Designing a nanobody against a Pseudonocardiaceae monooxygenase family protein

The site on this target, an antibiotic biosynthesis monooxygenase family protein from Pseudonocardiaceae, mixes two kinds of chemistry. Greasy side chains from helices and strands lie beside acidic and other polar groups, so a binder has to cover the former without stranding the latter away from water. All structures and outcomes here are computed, not measured.

The target sequence is: MIVLVNKMTVLGSAETYERLYERAGRYMEEQPGLIRYQLARSQKQPDVYFNVAEWETAEAFEQAARGERFAELLADLTGLVESDQDVYQVVFEGAPTSGE

The starting nanobody, 124 residues long, is: QVQLQQSGGGLVQAGGSLRLSCAASGRTSNIRAMGWFRQAPGKEREFVGGIGLLVGTTTYADSVRGRFTISRDDAKATVYLQMNSLKPEDTAVYYCATSVLYVVYEDESDYDIWGQGTQVTVSS

Numbering runs sequentially along each chain and follows no antibody scheme. Every edit is in the binder, and each variant is compared with the parent, the best design so far.

Bearing V100S, the binder is predicted to bind less strongly. Its V100, in CDR3, rests against target T78. Serine is smaller and polar, so it probably gives up that nonpolar contact, and the variant cannot be placed reliably on the target.

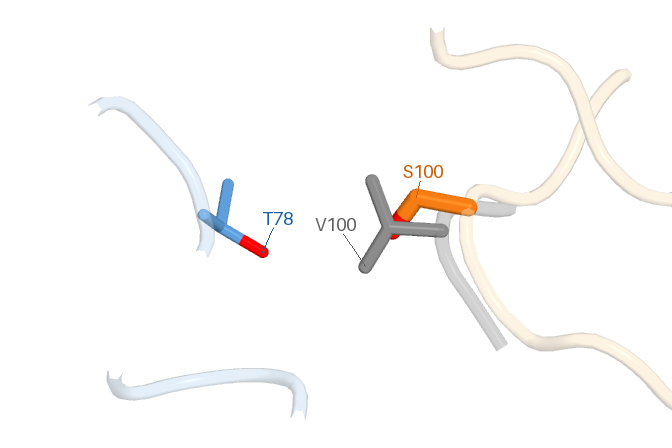
V100S beside target T78, with the old side chain gray, the new one orange and target residues blue. Dashes in these pictures mark polar contacts in a single prediction; the text counts only contacts that most of the models share.

Predicted binding with R32K worsens. Binder R32, in CDR1, only grazes target L74, S83 and Q85. Lysine keeps the charge, yet the complex becomes uncertain, a result those faint contacts do not explain.

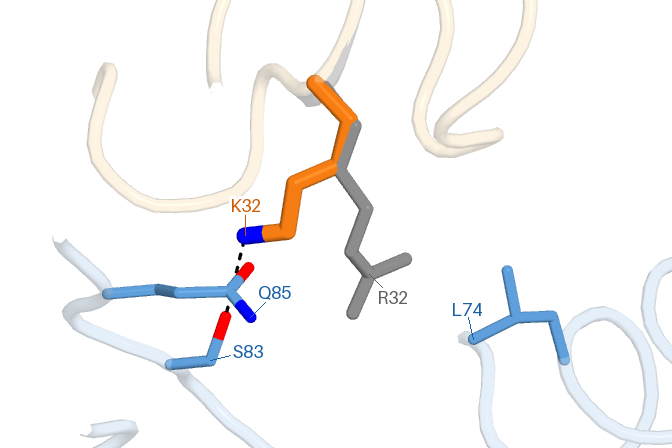
R32K with target L74, S83 and Q85.

The L54K variant is expected to bind the target worse. Binder L54, in CDR2, nestles against target L4, F61, Q85, D86 and V87, where a helix meets the strands. No dependable arrangement emerges with lysine, whose charge is probably costly to bury there, even near D86.

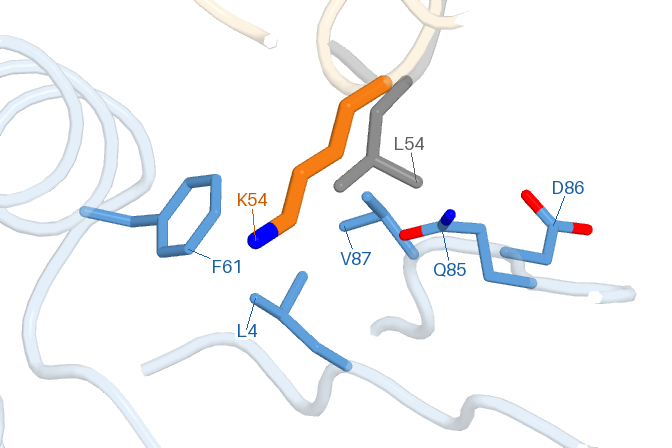
L54K laid onto the parent's pose, with target L4, F61, Q85, D86 and V87.

With S29N and L54G together, modelled affinity is lower than the parent's. Binder S29, in CDR1, touches target S83, and asparagine adds bulk there, while glycine removes the side chain that covers target L4 and F61. The binder's position becomes unclear, and either edit could be responsible.

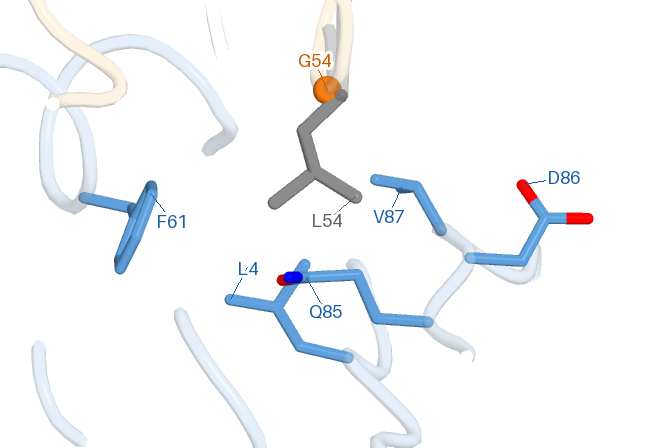
L54G laid onto the parent's pose, with target L4, F61, Q85, D86 and V87.

Relative to the parent, L54R is predicted to disfavor complex formation, and it yields no trustworthy structure. Like lysine, arginine brings a long, charged side chain to a largely nonpolar patch, which suggests the same mismatch.

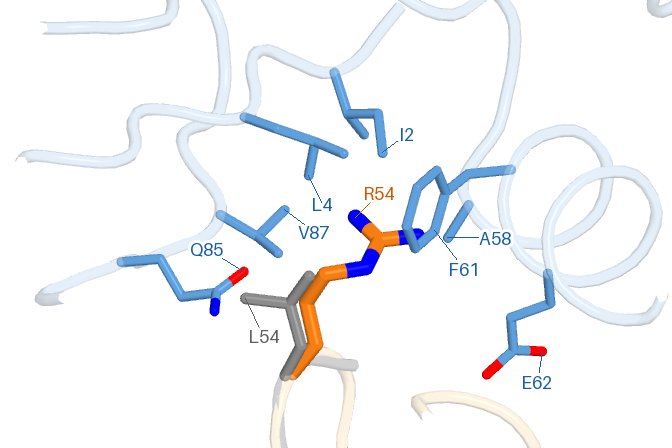
L54R laid onto the parent's pose, with target residues including L4, F61, E62 and V87.

Bearing V100I, the binder is predicted to bind more strongly. The side chain's contact shifts from target T78 to A75, on a helix, while binder N30 loses its hydrogen bond to the backbone of target S83. Isoleucine keeps valine's branch near the backbone and adds a carbon, which plausibly extends its nonpolar reach. This variant becomes the parent.

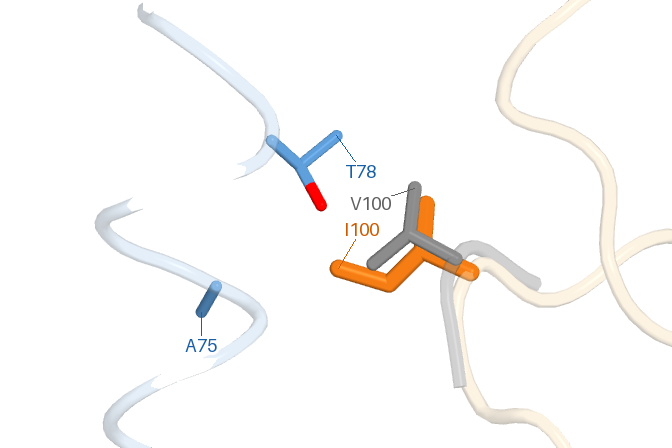
V100I with target A75 and T78.

Computed binding with R32P and L54M worsens sharply. In the new parent, binder R32 leans on target L74 and hydrogen bonds to T78. Proline cannot make that bond and constrains the loop, while methionine replaces L54 with a more flexible chain. The complex is left unresolved, and the two effects cannot be separated.

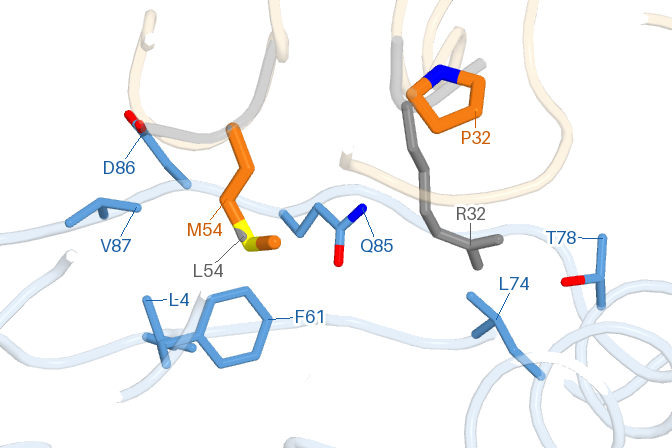
L54M and R32P laid onto the parent's pose, with target residues including L4, F61, L74 and T78.

The Y102T variant is expected to bind much worse. Binder Y102, in CDR3, lies against target F61, F70 and L74 and hydrogen bonds to Q85, answering both chemistries of the site at once. Threonine has a hydroxyl but lacks the ring and the reach, which probably explains why no convincing complex forms.

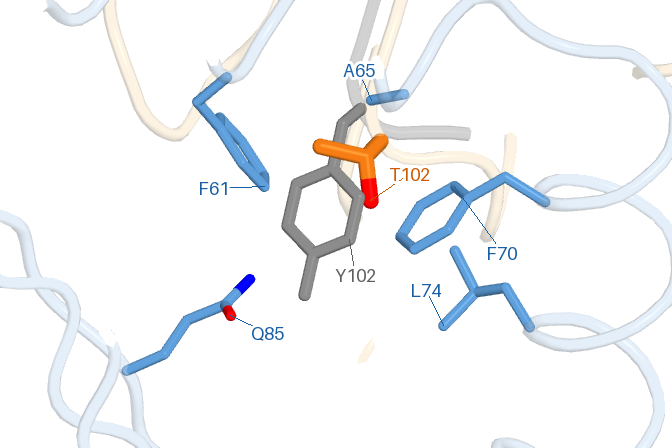
Y102T with target F61, A65, F70, L74 and Q85.

For L54F with I100M, predicted affinity is far below the parent's. A rigid ring replaces the leucine beside target L4 and F61, and an unbranched chain replaces the isoleucine on target A75. The binder finds no settled position. Both residues stay hydrophobic, so shape may be the problem at either site.

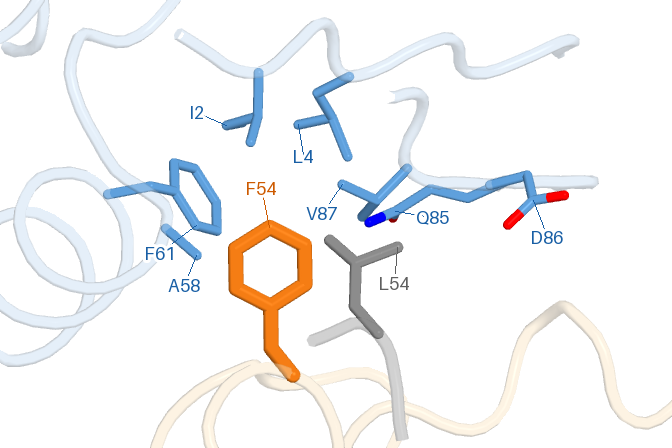
L54F with target residues including L4, F61, Q85 and V87.

Together, R32K and L54I are predicted to disfavor complex formation. Binder K32 hydrogen bonds to target S83 in place of arginine's contacts with L74 and T78. Binder I54 keeps only Q85 among leucine's partners, and I100 slides from target A75 to L74. Binder N30 regains its backbone bond to S83 and V103 picks up target A65, but these gains apparently fail to offset the losses.

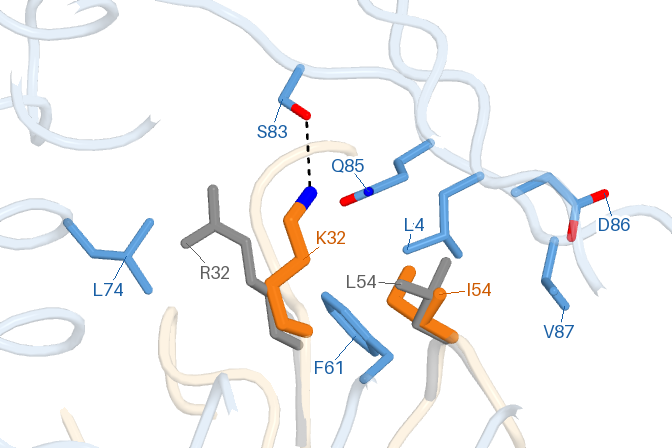
L54I and R32K with target residues including L4, F61, L74, S83 and Q85.

Bearing S29R and Y102W, the binder is expected to bind far less strongly, and its placement is unreliable. Arginine is much larger than the serine next to target S83. Tryptophan stays aromatic but is wider than tyrosine and lacks its hydroxyl, a likely partner for target Q85. Either edit could upset the fit.

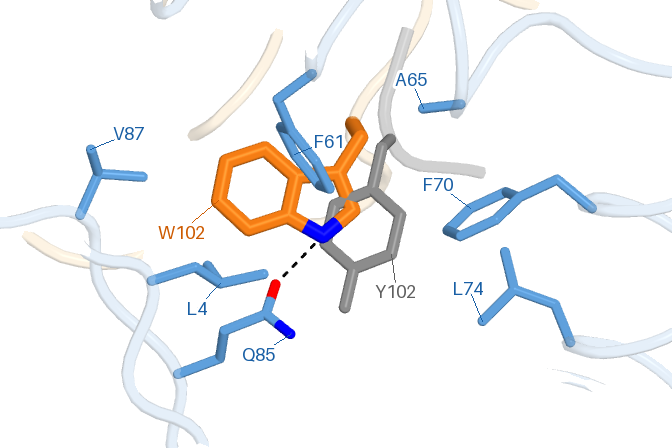
Y102W with target residues including F61, F70, L74 and Q85.

Modelled binding with L54I and I100V worsens, with no well-defined complex. Returning to valine undoes the earlier gain beside target A75. Isoleucine at binder position 54 moves leucine's branch toward the backbone, and may again cover target L4 and F61 poorly.

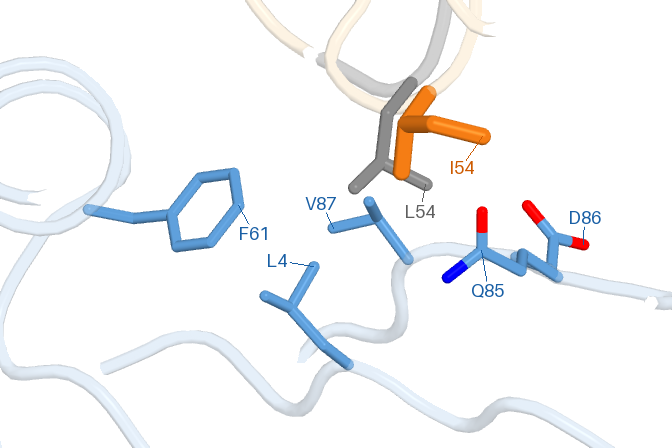
L54I with target L4, F61, Q85, D86 and V87.

The Y105R variant is predicted to bind much better. Binder Y105, in CDR3, hydrogen bonds to the backbone of target R66. Arginine preserves that bond and adds a salt bridge to target E68, the likely source of the gain. Here, unlike at position 54, a positive charge finds an acidic partner. Y105R joins V100I in the parent.

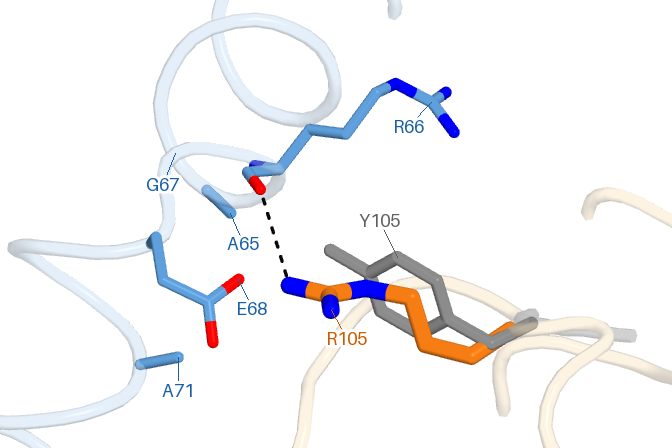
Y105R with target A65, R66, G67, E68 and A71.

The I100L variant's computed affinity is lower than the parent's. Binder I100 now touches both target A75 and T78, whereas leucine keeps only T78, although binder N30 recovers its bond to the backbone of S83. The two side chains are isomers, so the position of the branch seems to matter more than size.

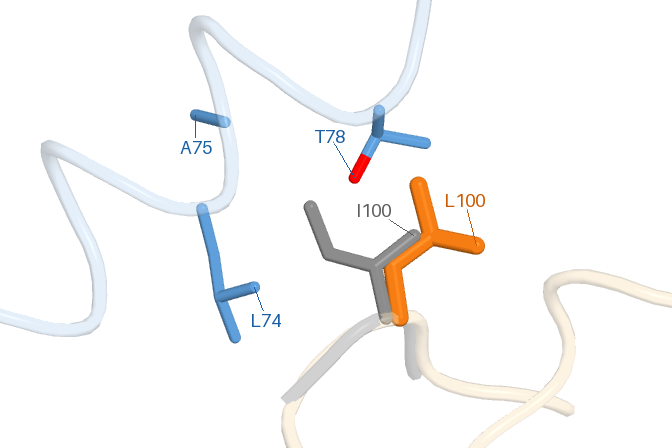
I100L with target L74, A75 and T78.

Relative to the parent, G52A with V55M is predicted to favor complex formation. Both lie in CDR2. Binder G52 has no lasting contact, and alanine merely brushes target E62. Binder V55 touches target A58 and E62, and methionine keeps these while reaching I2, L4, F61 and V87, as binder L54 lets go of V87. That wider nonpolar coverage is a plausible cause, though neither edit is tested alone. Both are carried forward.

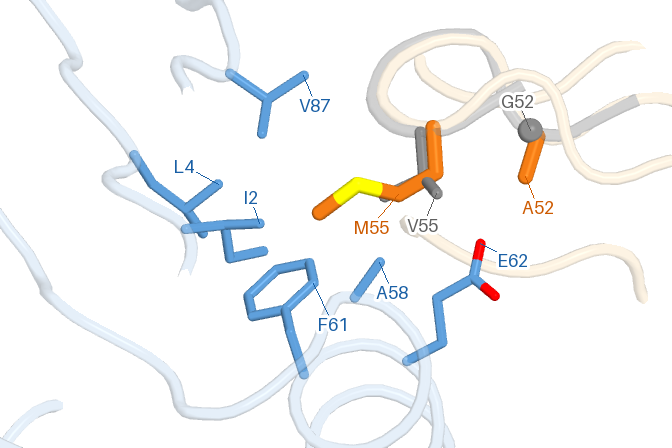
V55M and G52A with target I2, L4, A58, F61, E62 and V87.

Bearing L54F and T57I, the binder is expected to bind far less strongly. Phenylalanine touches the same target residues as leucine. Isoleucine at binder position 57, in CDR2, still meets target E62 but loses threonine's hydrogen bond to it. Binder M55 also loses contact with E62, and binder R27 no longer lies snugly against target E82. An unsatisfied carboxylate, crowding by the ring, or both could account for the drop.

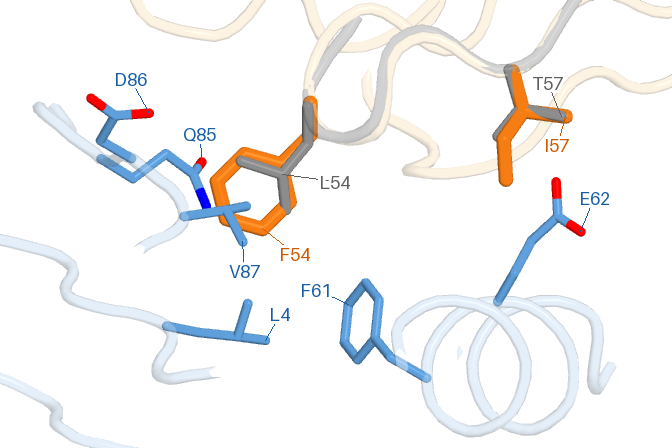
L54F and T57I with target residues including L4, F61, E62 and Q85.

Predicted binding with A52K and I100F worsens greatly. Lysine puts a long, charged chain where alanine only skims target E62, and phenylalanine replaces an isoleucine now seated on target L74, A75 and T78. No credible arrangement remains, and either larger side chain may be too much for its space.

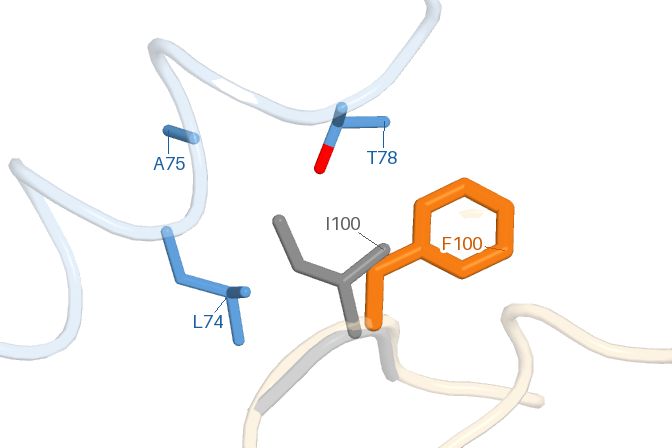
I100F with target L74, A75 and T78.

The best design overall carries G52A, V55M, V100I and Y105R. It is predicted to bind far better than the starting nanobody, with a confidently modelled interface.

Its sequence is: QVQLQQSGGGLVQAGGSLRLSCAASGRTSNIRAMGWFRQAPGKEREFVGGIALLMGTTTYADSVRGRFTISRDDAKATVYLQMNSLKPEDTAVYYCATSILYVVREDESDYDIWGQGTQVTVSS

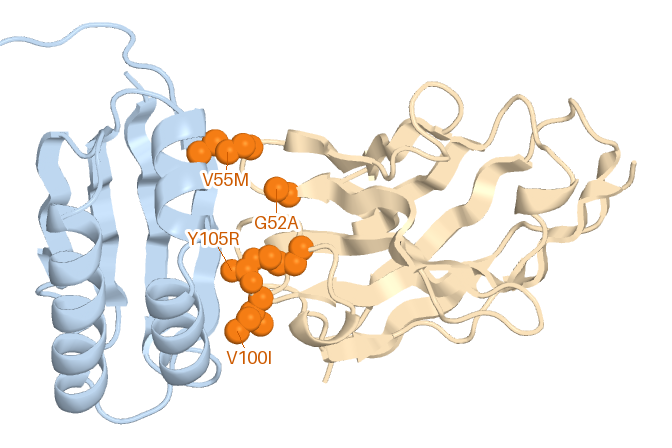
The final complex, with the target pale blue, the binder pale orange and side chains that differ from the start as orange spheres.

The predictions favor a binder that covers the target's nonpolar surface with closely fitted side chains. Leucine at binder position 54 and methionine at 55, the latter tested only alongside alanine at 52, share the patch around target L4 and F61. Tyrosine at 102 spans target F61, F70 and L74 while bonding to Q85. Position 100 does best with isoleucine, hydrophobic and branched near the backbone, against target L74, A75 and T78.

Around this core, the favored design pairs the target's acids: binder R27 with E82, T57 with E62 and, most clearly beneficial, R105 with E68. The predictions argue against positive charge at 54, serine or leucine at 100, threonine at 102 and lysine at 32. Larger aromatic rings at 54, 100 and 102 also fare poorly, though each is seen only in combination with another edit.